Q: The target is rubredoxin from Pseudomonadota: MSGAAELSRYECRICWHVYDPAAGDEVWQIAPGTAFADLPESWHCPNCDAERHQFLPLDAEDRDA
The starting binder is an antibody Fv, numbered sequentially along each chain: VH: QVQLVQSGAEVKKPGSSVKVSCKASGGNFSESLISWVRQAPGQGLEYLGYIVPIYGTTNYNEKFKGRVTITADKSTSTAYMELSSLRSEDTAVYYCARKSYDDERGRYPEEVWGQGTMVTVSS VL: DVVMTQSPLSLPVTLGQPASISCRSSQSLDDILAKRRLNWFQQRPGQSPRRLIYKASIRDSGVPDRFSGSGSGTDFTLKISRVEAEDVGVYYCMQRLPNTWTFGQGTKLEIK

A: All structures and outcomes here are computed predictions, judged at the binding interface rather than measured.

Q: True or false: the heavy Y55W mutant binds the target less tightly than the starting design does.

A: True, it is predicted to bind far less tightly. Heavy Y55, in CDR-H2, lies against target D49, A50 and E51. With tryptophan there, the binder has no reliable placement on the target. The larger ring may fit poorly beside this loop.

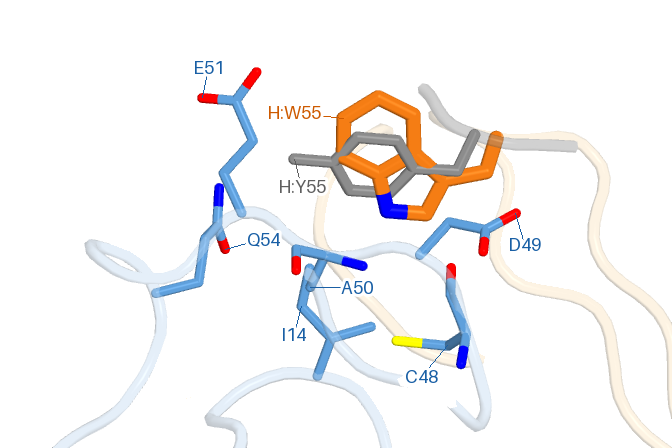
Heavy Y55W near target D49, A50 and E51, with the old side chain gray, the new one orange and target residues blue. Here and below, any dashes link polar atoms that lie close in one sampled model; the text counts only contacts that most of the models share.

Q: Is this binder improved by light P98V?

A: It appears not; predicted binding hardly changes. The proline, in CDR-L3, rests against target H17, whereas valine only grazes target N47. Giving up the histidine contact seems to cost little, and the starting design remains the running best.

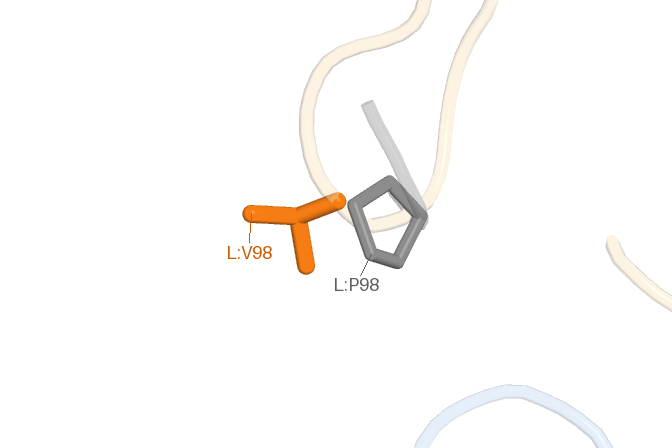
Light P98V, with the old binder laid onto the new pose.

Q: Does heavy Y101M improve binding to the target?

A: No, it's predicted to be roughly neutral. The CDR-H3 tyrosine lies against target R13. The flexible methionine keeps that contact and also reaches target I14, but heavy L33 loses its own contact with I14. The gain and loss may cancel, and tyrosine stays.

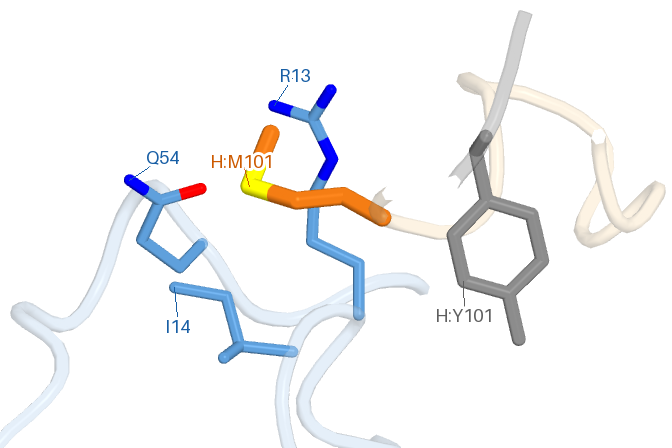
Heavy Y101M near target R13, I14 and Q54, with the old binder laid onto the new pose.

Q: Tell me whether heavy T57L affects how the binder binds the target.

A: It seems to: predicted binding weakens sharply. This CDR-H2 threonine sits against target C48 and hydrogen bonds to both the C48 backbone and target D49. The leucine mutant yields no trustworthy bound structure. Leucine is larger and has no hydroxyl, so it probably cannot fill this close polar role.

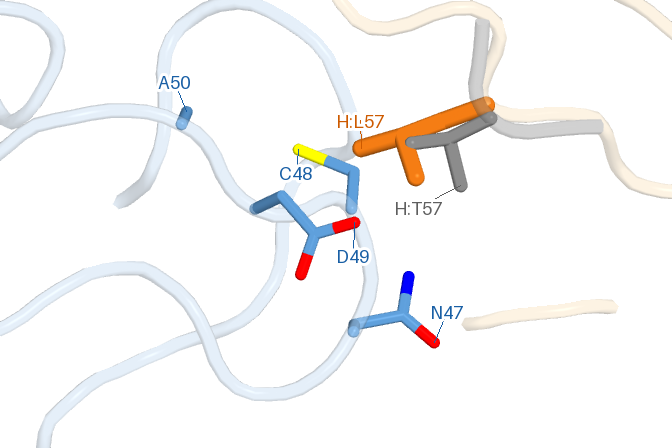
Heavy T57L near target C48 and D49, with the mutant laid onto the earlier design's pose.

Q: Does light P98I impair binding to the target?

A: No; modelled binding is left intact. Isoleucine keeps proline's contact with target H17 and adds one with target N47, without a clear benefit. Together with the valine result, this suggests that a branched hydrophobic side chain has little to gain here. Proline stays.

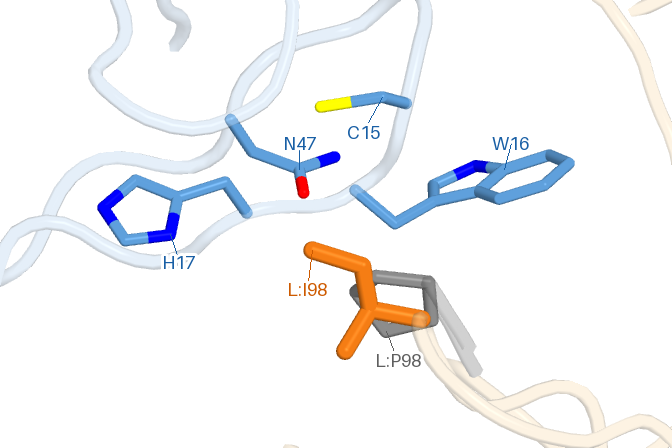
Light P98I beside target C15, W16, H17 and N47.

Q: What's light R96Q likely to do to binding?

A: Likely enhance it. Both arginine and glutamine at this CDR-L3 position lie against target W16, and in the mutant heavy Y108 meets that tryptophan too. A shorter, uncharged side chain may let the neighboring loops settle better around the ring. This mutant becomes the running best.

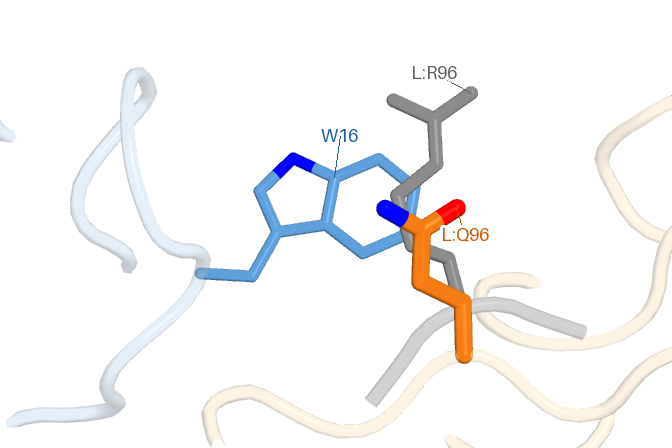
Light R96Q beside target W16.

Q: True or false: the light R37E mutant binds less tightly than the running best does.

A: True, it is expected to bind less tightly. Light R37, in CDR-L1, forms a salt bridge with target E11, hydrogen bonds to the backbone of target W16 and leans on that residue. Glutamate only brushes W16, and its negative charge probably repels E11. The binder shifts: the heavy chain gains contacts with target R13 and L56, while the light chain loses a salt bridge to target R9 and packing against target L58.

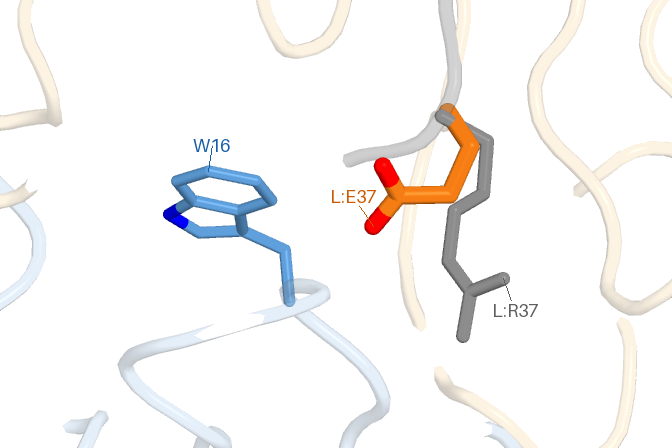
Light R37E near target W16, with the old binder laid onto the new pose.

Q: Is the binder improved by heavy Y55I?

A: It appears not; predicted binding worsens greatly. In the running best, the tyrosine touches target I14, D49 and A50. With isoleucine, no dependable binding arrangement emerges. A short, branched side chain may lack the reach needed here, and hydrophobicity alone does not seem sufficient.

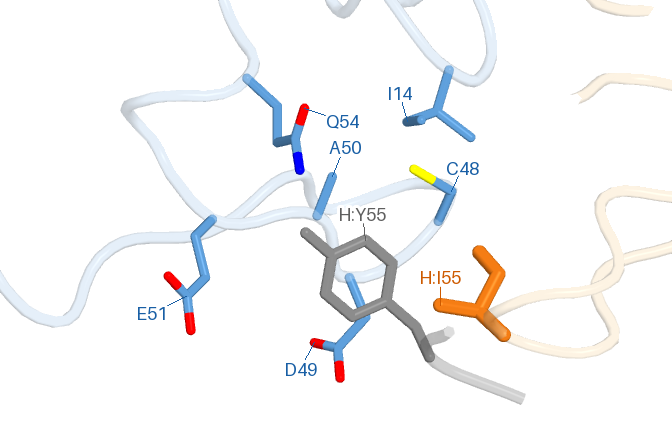
Heavy Y55I near target I14, D49 and A50.

Q: Does heavy P109A improve binding?

A: No, it makes predicted binding worse. This CDR-H3 proline rests on target W16, while alanine makes no lasting contact with the target. The smaller side chain probably leaves the tryptophan less covered, and removing proline's ring may also loosen the loop.

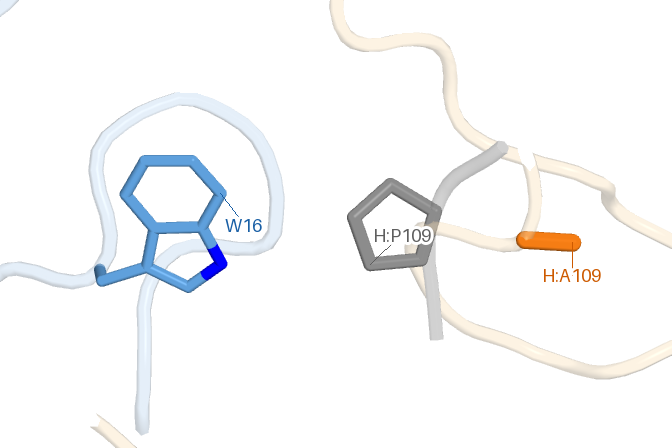
Heavy P109A near target W16.

Q: Tell me whether light D30K affects binding.

A: It seems to: computed binding weakens. The CDR-L1 aspartate forms a salt bridge with target R9, whereas lysine, sharing the arginine's charge, finds no stable partner. Light I32 and L33 also lose target L58, and heavy Y108 loses target W16. Heavy E31 gains a salt bridge with target R13 and heavy Y101 reaches target L56, but these apparently do not compensate.

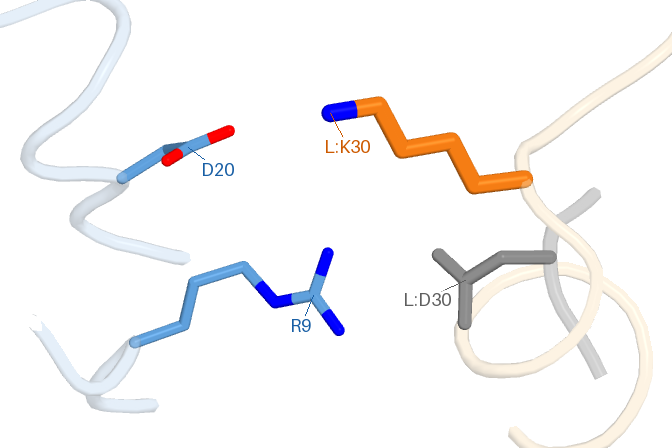
Light D30K near target R9 and D20.

Q: Does heavy R107S impair binding?

A: No; predicted binding stays about the same. This CDR-H3 arginine has no consistent target contact in the running best, and serine only skims target L56. There seems to be little to lose or gain, and the replacement is not kept.

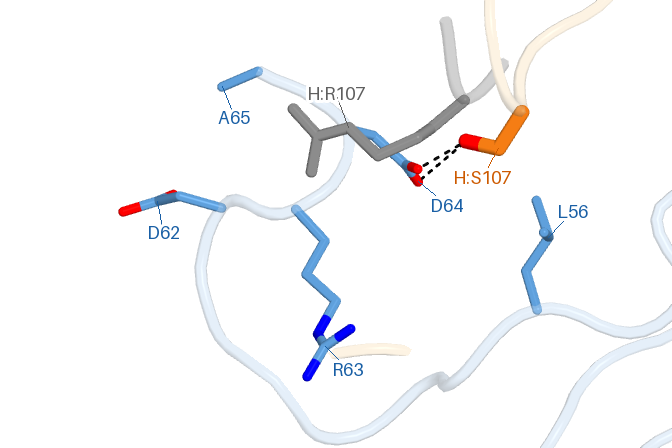
Heavy R107S near target L56 and D62 through A65.

Q: What's heavy Y55K likely to do to binding?

A: Likely nothing much. Lysine keeps tyrosine's contact with target D49 but not those with I14 and A50. Heavy V52 gains contact with target C48 and light W101 with target W16, while heavy T57 loses its bond to the C48 backbone and heavy Y108 leaves W16. A flexible, positive side chain may suit this acidic loop in a way that tryptophan and isoleucine do not. Tyrosine stays.

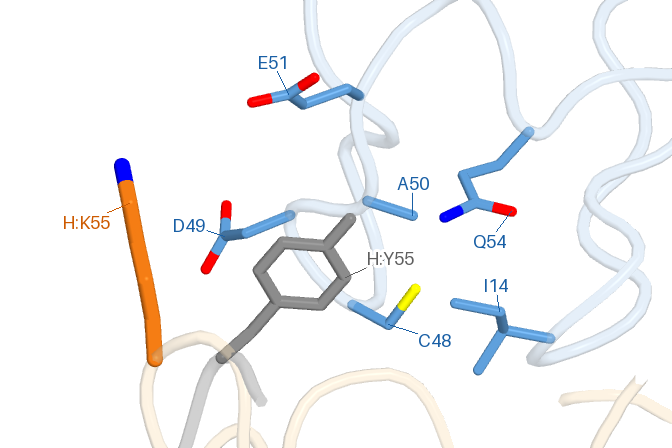
Heavy Y55K near target I14, D49, A50 and E51.

Q: True or false: the heavy R107Q mutant binds less tightly than the running best does.

A: False; modelled binding is roughly equal. Where arginine has no settled partner, glutamine makes a glancing contact with target D64, near the end of the chain. As with serine, removing the charge seems to matter little, and the running best is unchanged.

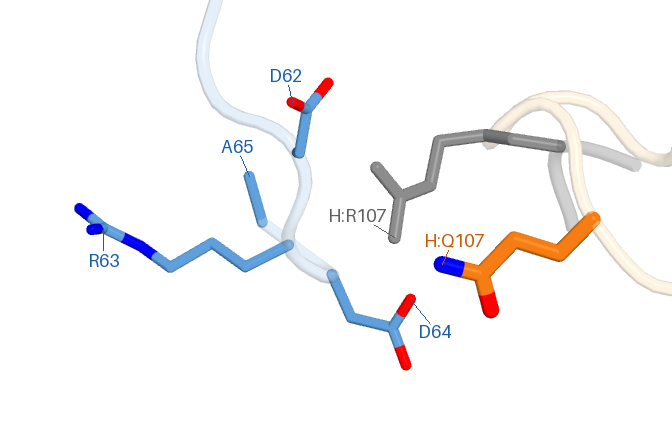
Heavy R107Q near target D62, R63, D64 and A65.

Q: Is the binder improved by light W101F?

A: It appears so, according to the prediction. This CDR-L3 tryptophan touches target W16 in the starting design but has no persistent contact in the running best. Phenylalanine does sit against W16, perhaps because its smaller ring fits the available space better while staying aromatic. The new running best carries light R96Q + light W101F.

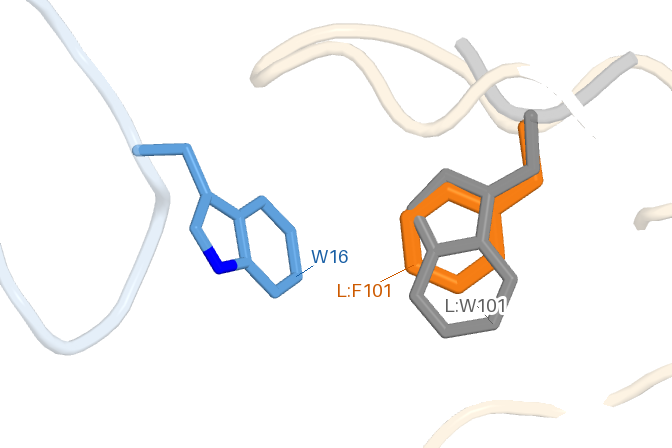
Light W101F beside target W16.

Q: Does light Q96R improve binding?

A: No, restoring the arginine makes predicted binding worse. Both residues lie against target W16, so the contacts do not explain the difference. The result does show that glutamine is favored with either tryptophan or phenylalanine at light 101, and it stays.

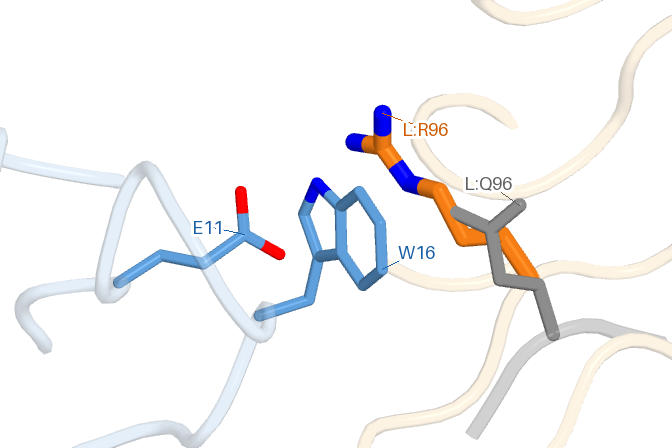
Light Q96R near target E11 and W16.

Q: Tell me whether heavy P109Y affects binding.

A: It seems to: predicted binding improves. In the current running best, the proline no longer holds a steady target contact. Tyrosine lies against target R13 and W16 and hydrogen bonds to the R13 backbone. A large ring with a polar tip plausibly reaches what proline and alanine cannot.

Elsewhere, heavy E31 and Y55 gain hydrogen bonds to target Q54, and heavy L33 meets target C15. Heavy Y101 loses target I14, light I32 loses target L58, and the heavy D102 backbone loses its bond to target R13. The replacement joins the running best.

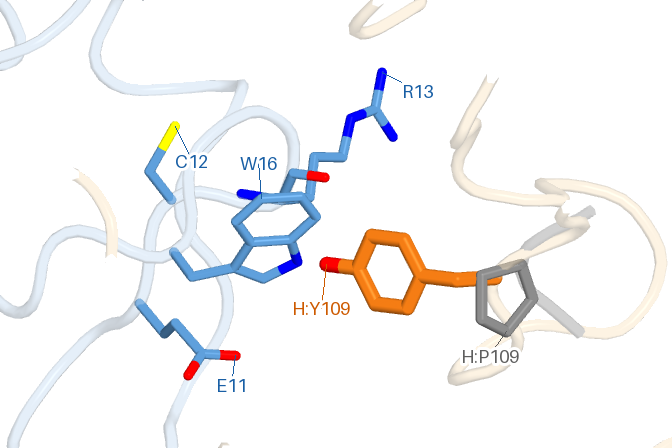
Heavy P109Y beside target E11, C12, R13 and W16.

Q: Does heavy S100E impair binding?

A: No; computed binding is left intact. Neither serine nor glutamate at this CDR-H3 position engages the target consistently. Heavy R107 picks up a hydrogen bond to the backbone of target P57, but with no clear advantage, so serine stays.

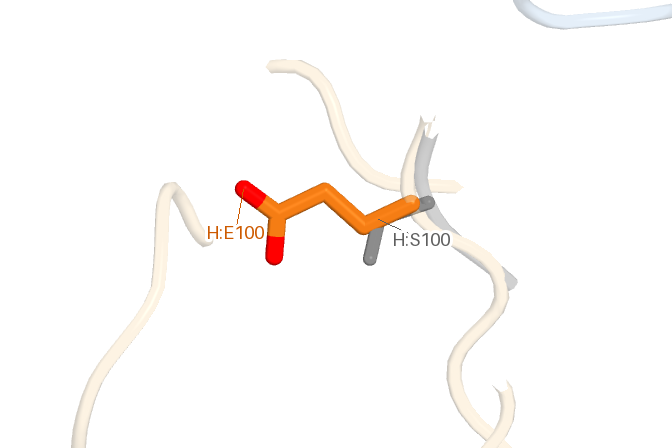
Heavy S100E, with no target residue close enough to be drawn.

Q: What's heavy L33V likely to do to binding?

A: Likely diminish it. The CDR-H1 leucine nestles against target C15 and W16. Valine touches target I14 and W16 instead, and heavy T57 loses its hydrogen bond to target D49. The shorter side chain may alter how the heavy chain sits, disturbing a polar contact in the neighboring loop. Leucine stays.

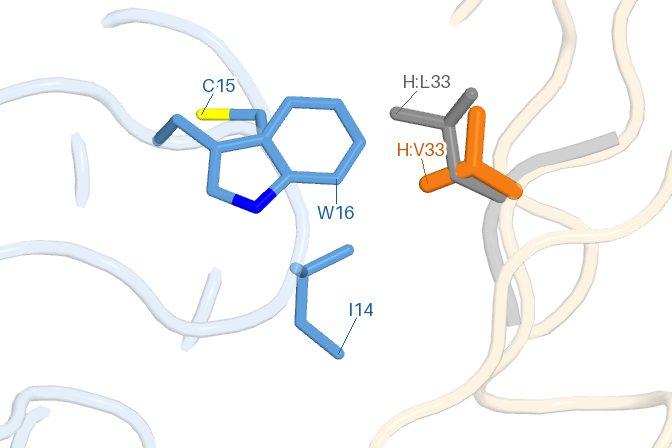
Heavy L33V beside target I14, C15 and W16.

Q: Which design is best overall?

A: The one carrying light R96Q + light W101F + heavy P109Y. It is predicted to bind far better than the starting design, though confidence in its modelled interface is moderate.

Its sequence is: VH: QVQLVQSGAEVKKPGSSVKVSCKASGGNFSESLISWVRQAPGQGLEYLGYIVPIYGTTNYNEKFKGRVTITADKSTSTAYMELSSLRSEDTAVYYCARKSYDDERGRYYEEVWGQGTMVTVSS VL: DVVMTQSPLSLPVTLGQPASISCRSSQSLDDILAKRRLNWFQQRPGQSPRRLIYKASIRDSGVPDRFSGSGSGTDFTLKISRVEAEDVGVYYCMQQLPNTFTFGQGTKLEIK

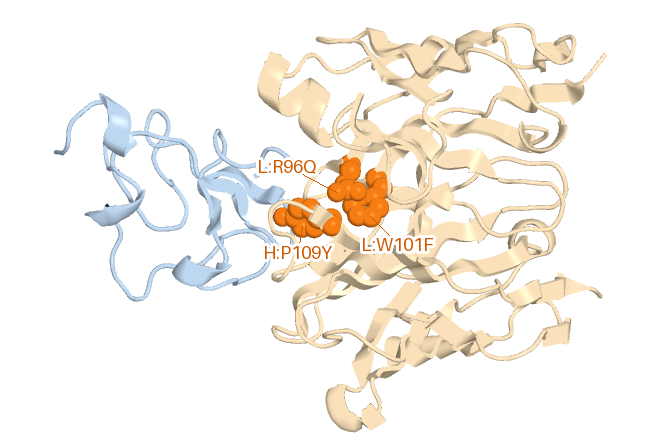
The whole final complex, with the target pale blue, the binder pale orange and the side chains that differ from the start as orange spheres.

Q: What does this target want from a binder?

A: The predictions favor close packing around target W16, which all three retained replacements touch. That means neutral glutamine over arginine at light 96, phenylalanine over tryptophan at light 101, and a tyrosine at heavy 109 that also reaches the backbone of target R13. Leucine is preferred to valine at heavy 33, beside the same tryptophan.

Around that center, they favor matched polar partners: an acid at light 30 for target R9, arginine at light 37 for target E11 and the W16 backbone, and a small hydrogen-bonding threonine at heavy 57 for target C48 and D49. Heavy 55 suits tyrosine and tolerates lysine.

The largest predicted losses come from tryptophan or isoleucine at heavy 55 and leucine at heavy 57. Reversing the charge at light 30 or 37, or shrinking heavy 109 to alanine, is also disfavored. The replacements tried at light 98 and heavy 100, 101 and 107 make little predicted difference, even when they add a contact.